# Mutating a minibinder against ribosomal protein bL17

The target is large ribosomal subunit protein bL17 from the Microgenomates group.

Target sequence: MPHNVFGKKLNRDTGQRQALLKGLAGALIRSEAIETTEAKAKAAQPLIEKLVTQARRARLNDIRQIEKVILDKELVHKLVHDIAPRFKTRPGGYLRLVKMGNRTGDNTPMVRLEFVK

Starting binder sequence: SLRERVRKYAKKFLETGEIDELLDAMDEFKEAVDDGDEEVIEEFSVDEELFELMKDVRKVMKEKGNPSSFIIFIQFFLETWKELIEAR

Predicted starting complex, target first:
Amino acid sequence: MPHNVFGKKLNRDTGQRQALLKGLAGALIRSEAIETTEAKAKAAQPLIEKLVTQARRARLNDIRQIEKVILDKELVHKLVHDIAPRFKTRPGGYLRLVKMGNRTGDNTPMVRLEFVK
Amino acid sequence: SLRERVRKYAKKFLETGEIDELLDAMDEFKEAVDDGDEEVIEEFSVDEELFELMKDVRKVMKEKGNPSSFIIFIQFFLETWKELIEAR
């Protein structure tokens, strides 16, 4: 069984891919900037931007949807009460990818994925 | 008024544990604040007694083991309301 599911090929182990992307979202909320491969960052970006949009609206259903992705309740609280309010005047584009060069050994493109200021 | 409904449903929750009507009214509050409804904002900004009652509701929600989404939501509701009180 192939364990290498980091590409954009969506017809492979969807559950493992979703767990990866949820993990990246949680890590980003916790530290507000993470270093990862460019492919992983681009794959996670739509999910994380949706979470921020939901947290800006902060209706009960939005919080429930966020909790399906972010299991750590303290991180959900941080997203809703701290991170999302920073973007109340911005219509979108909450994330940026900063190119960090290629990883030694396998030449994989690396980025710093972070919330814009 | 939305304020009177929140008071009614908060008391009902404290007496019976029924929470659905209260949650709906809290969603309406959030929508009204987001839309800049000055009547709702003014009504809630002056009712500190109801604000304190809703802090008791939050405490009881935690004690009764209500879902974490309700706890996060009521905390956001109270923080939004506190800002309205402080802004007047």

All structures and outcomes here are computed predictions, and none comes from a laboratory measurement.

## Round 1: D27Y

The mutation D27Y lowers predicted affinity relative to the starting design. In the binder's second helix, D27 lies against target R59 and hydrogen bonds to the backbone of target L60. With tyrosine there, the binder cannot be placed reliably on the target. A plausible inference is that the large ring fits poorly where a short polar group approaches the backbone. The starting design remains the incumbent, the best design so far and the basis for the next mutation.

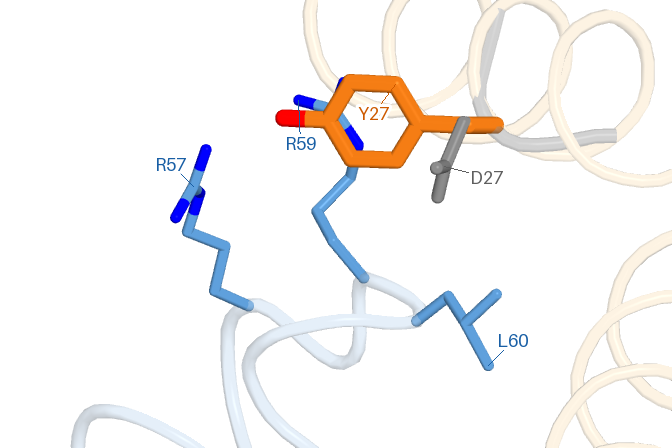
D27Y laid onto the earlier design's pose, with the old side chain in gray, the new one in orange and target R57, R59 and L60 in blue. In every panel, a dashed line is a polar contact in that particular model; the text counts only contacts that most of the models share.

## Round 2: S68W

With S68W, in the binder's fifth helix, the design ranks lower than the incumbent. The serine hydrogen bonds to target E67 and rests against target K73. Tryptophan removes the hydroxyl and adds considerable bulk, either of which could matter, but the variant's pose is too uncertain to show its contacts. S68 stays.

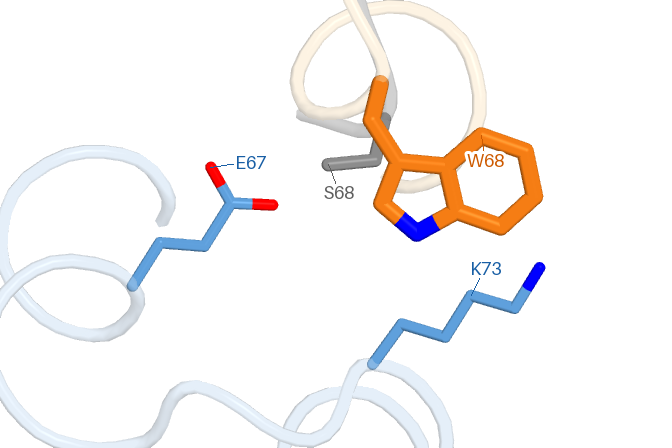
Binder mutation S68W beside target E67 and K73.

## Round 3: L23S

L23S leaves predicted affinity about the same. Binder L23, in the second helix, packs against target L60, which the smaller serine only grazes. Elsewhere, binder F70 picks up contact with target R64. The contact between the two leucines appears dispensable in this setting, but the variant offers no advantage and is not carried forward.

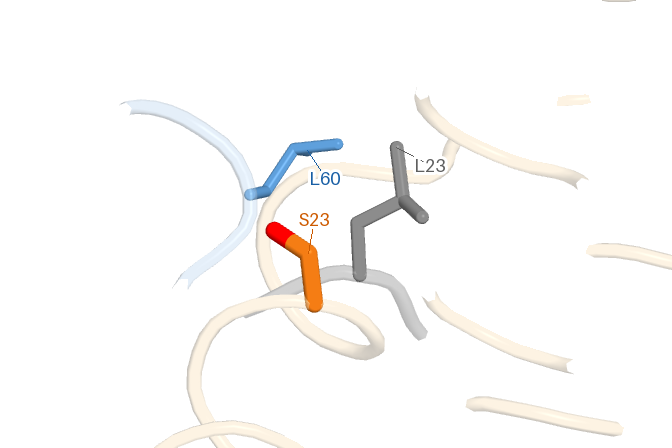
Binder mutation L23S with target L60.

## Round 4: L23I

The L23I variant is expected to be a weaker binder. Where leucine meets target L60, isoleucine yields no dependable model of the complex. Since serine is tolerated, lost hydrophobic contact alone is an unlikely cause. Isoleucine branches next to the backbone and may sit awkwardly in this helix, though no contact establishes that. The incumbent keeps L23.

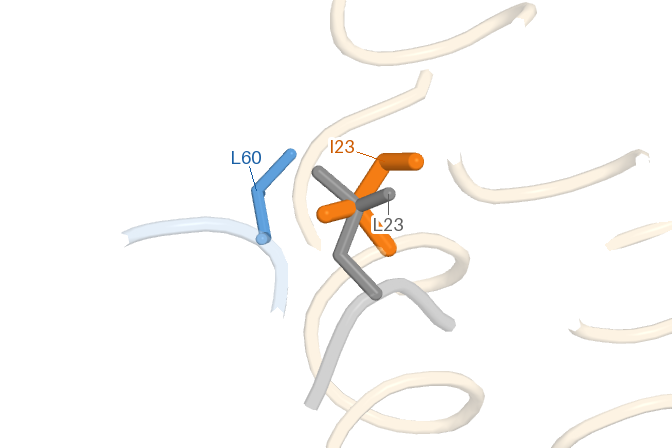
Binder mutation L23I near target L60.

## Round 5: Q75E

Q75E brings a predicted gain. The original glutamine, in the binder's fifth helix, only brushes target H77 and H81, whereas glutamate forms a hydrogen bond to H77. The two side chains have nearly the same reach, but a carboxylate is a stronger hydrogen bond acceptor than an amide, which probably suits the histidine. The E75 variant becomes the incumbent.

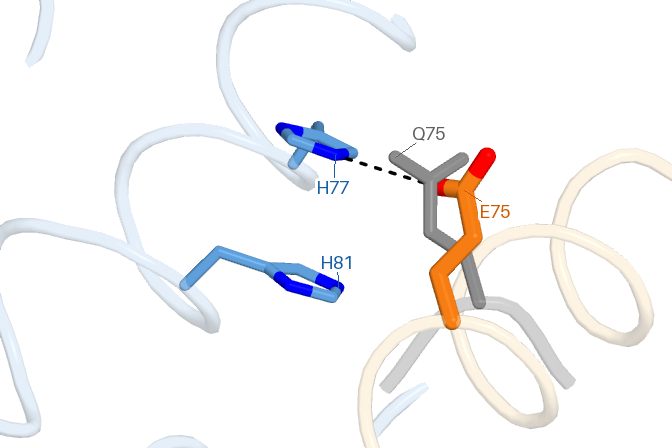
Binder mutation Q75E alongside target H77 and H81.

## Round 6: F70E

Predicted affinity rises sharply with F70E. In the incumbent, this phenylalanine of the fifth helix lies against target L60. Glutamate gives up that contact and forms a salt bridge with target R64. Pairing with the arginine's positive charge seems to be worth much more here than covering the leucine with a ring. The new incumbent carries both E70 and E75.

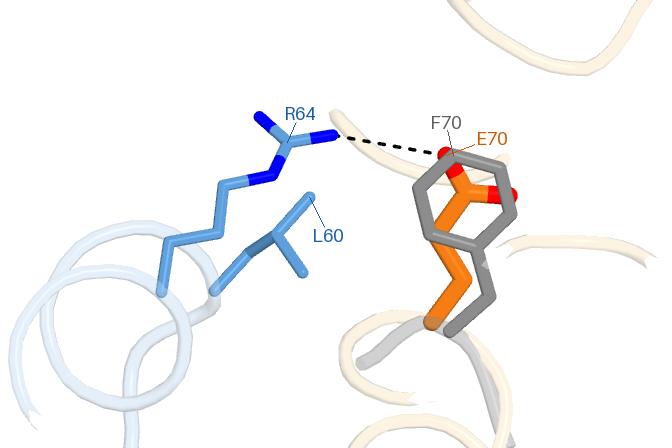
Binder mutation F70E with target L60 and R64.

## Round 7: F76A

The design with F76A ranks higher. Binder F76, in the fifth helix, packs against target A58, V80 and H81, while alanine has only marginal contact with A58 and H81.

The surrounding interface changes too. Binder D34 gains a salt bridge with target R59, binder E83 gains one with target K88, and binder I72 now packs against target H81. Binder K30 and E79 lose their packing against target R59 and H81, respectively. Removing the ring may let the two proteins settle together differently, with the new contacts outweighing those lost. A76 joins E70 and E75 in the incumbent.

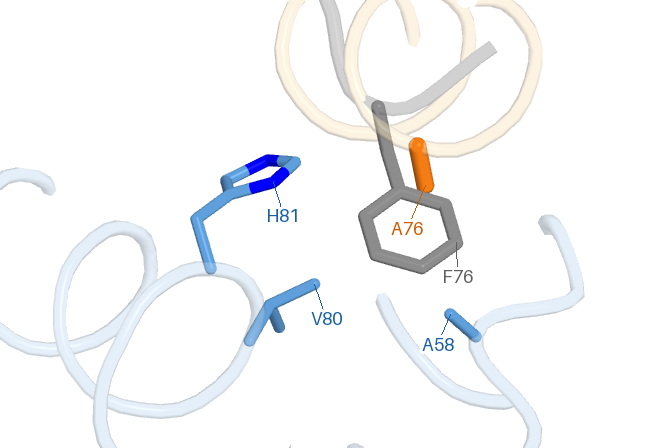
Binder mutation F76A near target A58, V80 and H81.

## Round 8: D27K

D27K gives a predicted loss. The aspartate's hydrogen bond to the backbone of target L60 is replaced by simple packing against that residue, and the lysine brings a positive charge close to target R64. Binder K30 gains contact with target R59, but binder L23, E31 and I72 lose packing against target L60, R59 and H81, respectively. The missing bond and charge repulsion probably both contribute, and D27 is retained.

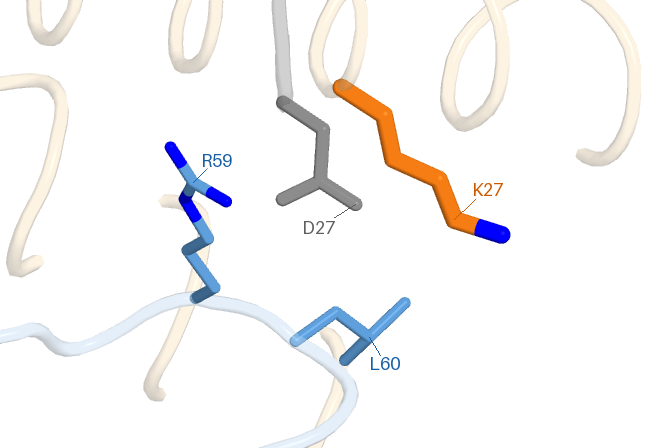
Binder mutation D27K beside target R59 and L60.

## Round 9: D27Q

Predicted affinity falls with D27Q. Glutamine leans against target R59 and does not reproduce the aspartate's hydrogen bond to the backbone of target L60. An amide can accept such a bond, so the likely difficulty is length: one extra methylene group moves the acceptor out of position. The incumbent is unchanged.

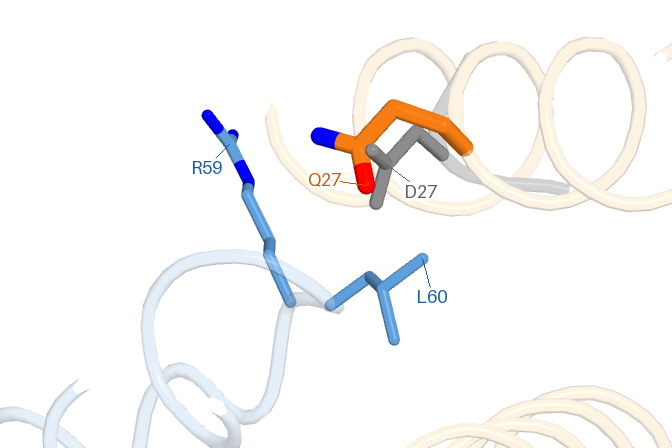
Binder mutation D27Q with target R59 and L60.

## Round 10: D27N

The D27N variant ranks about level with the incumbent. Asparagine closely matches aspartate in size and keeps the hydrogen bond to the backbone of target L60. Because it is neutral, the result suggests that reach and bonding geometry matter more at this position than negative charge. With no predicted improvement, D27 stays.

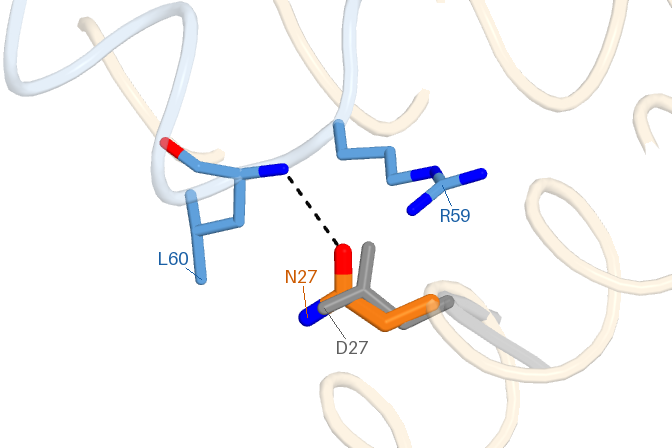
Binder mutation D27N near target R59 and L60.

## Round 11: I72Q

I72Q is expected to make a weaker binder. From the fifth helix, binder I72 contacts target I63, V76, H77, V80 and H81, and its backbone hydrogen bonds to H81. Glutamine still meets I63 and H77 and makes a hydrogen bond to H81, but no longer packs against that histidine or either valine. A polar amide is apparently a poor substitute for hydrocarbon on this largely nonpolar patch, and I72 is kept.

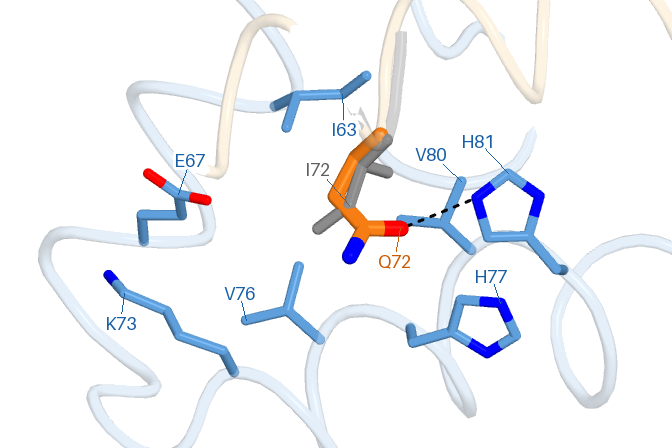
Binder mutation I72Q among target I63, E67, K73, V76, H77, V80 and H81.

## Round 12: D34E

D34E makes little difference to predicted affinity. The longer acid, in the binder's second helix, preserves the salt bridge with target R59 and adds packing against target R57. Binder D27 and E31 also form salt bridges with R59. Several acids sharing one arginine may bring diminishing returns, so added contacts need not improve a design. The incumbent retains D34.

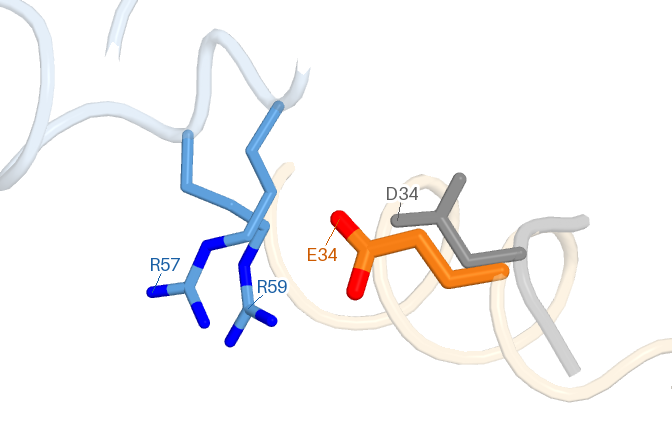
Binder mutation D34E alongside target R57 and R59.

## Round 13: D27W

D27W produces a large predicted loss. The incumbent's aspartate bonds to the backbone of target L60, whereas the tryptophan variant has no trustworthy placement on the target. Its contacts therefore cannot be read, but the result fits the idea that this position needs a short hydrogen bond acceptor. The mutation is set aside.

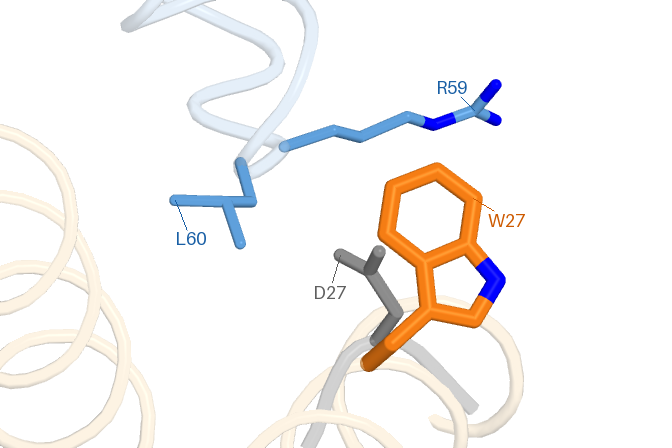
Binder mutation D27W with target R59 and L60.

## Round 14: F73W

With F73W, predicted affinity falls steeply. Binder F73, in the fifth helix, rests on target R59, L60 and I63. Tryptophan keeps those partners and adds a hydrogen bond to the backbone of target A58, while binder K30 gains contact with target R59. However, binder D27 loses its bond to the target L60 backbone, and binder I72 stops packing against target H81. The larger ring may be accommodated only by displacing its neighbors. F73 stays.

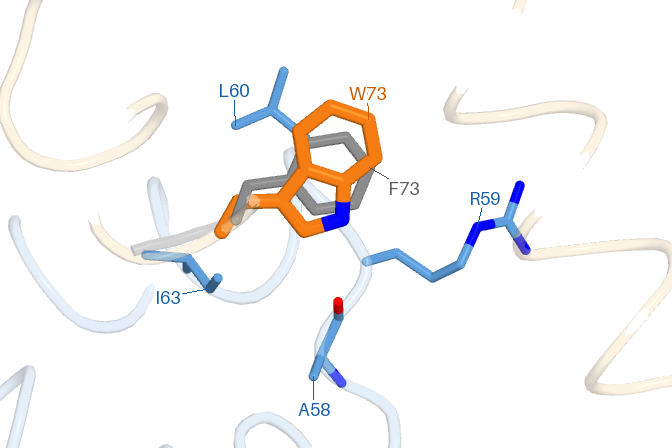
Binder mutation F73W beside target A58, R59, L60 and I63.

## Round 15: F73I

The F73I variant ranks far lower than the incumbent. Like phenylalanine, isoleucine contacts target R59, L60 and I63. The difference appears next door, where binder I72 loses its packing against target H77 and H81 and its backbone hydrogen bond to H81. Taken with the tryptophan result, this suggests that phenylalanine's particular size and shape help seat the helix, and that hydrophobicity alone is insufficient. The incumbent stands.

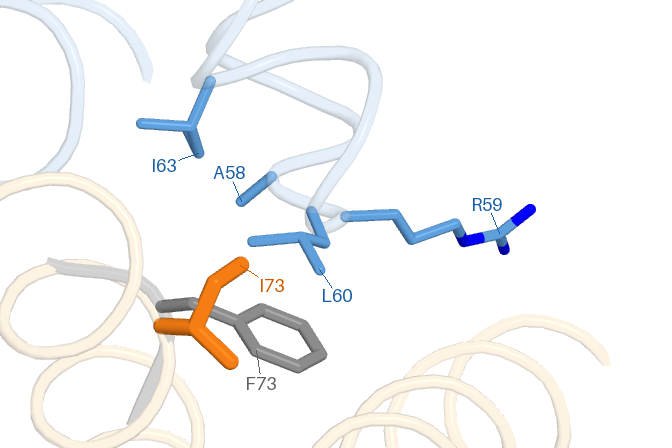
Binder mutation F73I near target A58, R59, L60 and I63.

## Round 16: K30W

K30W is expected to give a much weaker binder. In the incumbent, this lysine of the second helix only skims target R57, A58 and R59. Tryptophan makes glancing contact with R59 alone, and binder E31 loses its packing against that arginine. These modest changes do not explain so large an effect. The mutation is not adopted.

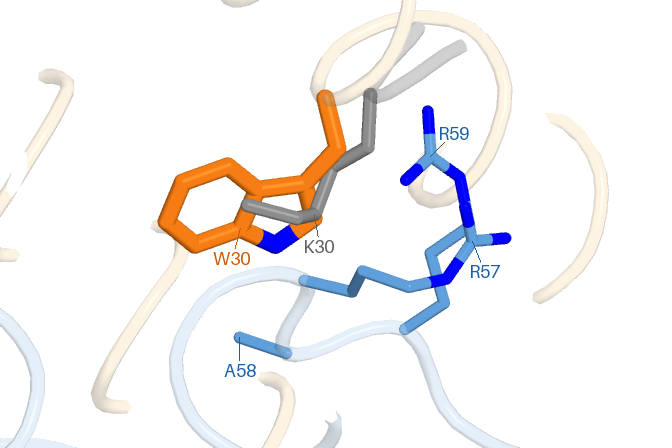
Binder mutation K30W with target R57, A58 and R59.

## Round 17: D27Y

D27Y, now made in the incumbent carrying E70, E75 and A76, causes a large fall in predicted affinity. It removes the aspartate that bonds to the target L60 backbone and, as in round 1, leaves the binder's position unresolved. The improvements elsewhere evidently do not compensate for an aromatic ring here, so D27 remains.

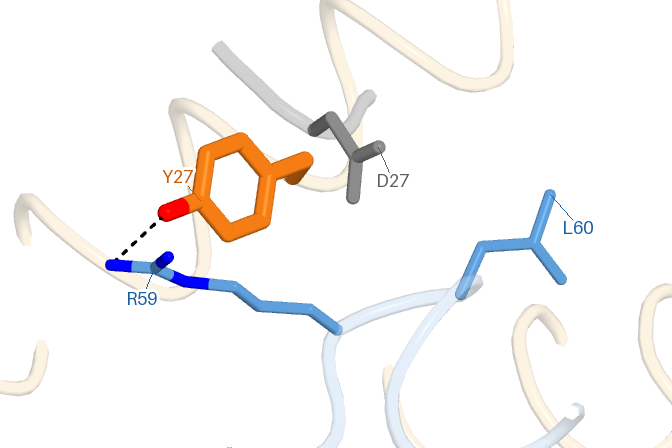
Binder mutation D27Y beside target R59 and L60.

## Round 18: S68Q

The design ranks lower with S68Q. Glutamine maintains the serine's contact with target K73 but loses the hydrogen bond to target E67. Both replacements tried here are larger than serine, so a small hydroxyl close to the helix may be what best meets that glutamate. The incumbent keeps S68.

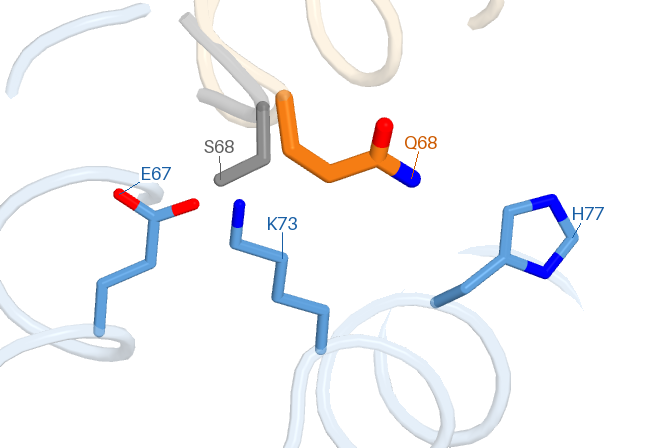
Binder mutation S68Q alongside target E67, K73 and H77.

## Round 19: K30D

K30D results in a predicted loss. The lysine has only faint contact with target R57, A58 and R59. Aspartate packs against R59 without forming a salt bridge, and binder D27 loses its bond to the target L60 backbone. A second acid one helical turn from D27 may unsettle it. Both replacements of K30 disturb a neighbor's contact, hinting at an indirect role for the lysine, which is retained.

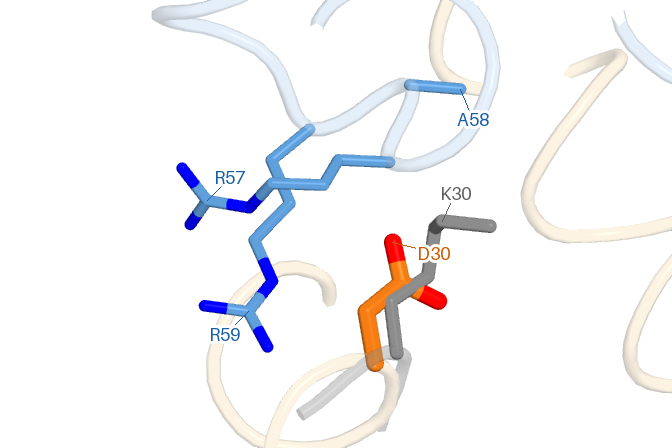
Binder mutation K30D near target R57, A58 and R59.

## The final design

The best design overall is the incumbent established in round 7, which combines F70E, Q75E and F76A. It ranks far higher than the starting design, and its interface is predicted with confidence.

Final binder sequence: SLRERVRKYAKKFLETGEIDELLDAMDEFKEAVDDGDEEVIEEFSVDEELFELMKDVRKVMKEKGNPSSEIIFIEAFLETWKELIEAR

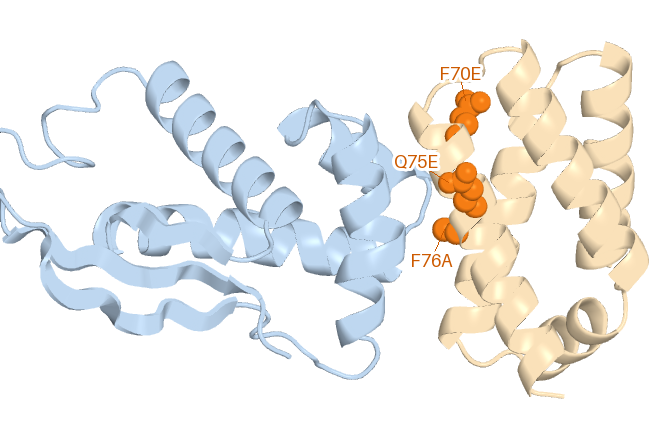
The whole final complex, with the target in pale blue, the binder in pale orange and the side chains changed by F70E, Q75E and F76A as orange spheres.

## What this target wants from a binder

The predictions favor a closely fitted hydrophobic center on the binder's fifth helix. Isoleucine at position 72 covers the patch around target I63, V76 and V80, and phenylalanine at 73 meets target R59, L60 and I63. At binder position 76, a small alanine is preferred to phenylalanine.

Around this center, they favor acids that reach a specific partner: binder E70 for target R64, and binder E75 for target H77. Binder D34 and E83 add salt bridges to target R59 and K88, respectively. Either acid serves at 34, while the contribution of E83 is untested.

Two binder positions do best with short polar side chains. Aspartate or asparagine at 27 bonds to the target L60 backbone, and serine at 68 bonds to target E67.

The binder changes that the predictions disfavor are long or aromatic side chains at 27 and 68, glutamine at 72, tryptophan or isoleucine at 73, and tryptophan or aspartate in place of K30. Position 23 tolerates serine but not isoleucine. Although the target site is rich in arginine, extra negative charge is not favored everywhere, and a new contact should be weighed against the neighboring contacts it displaces.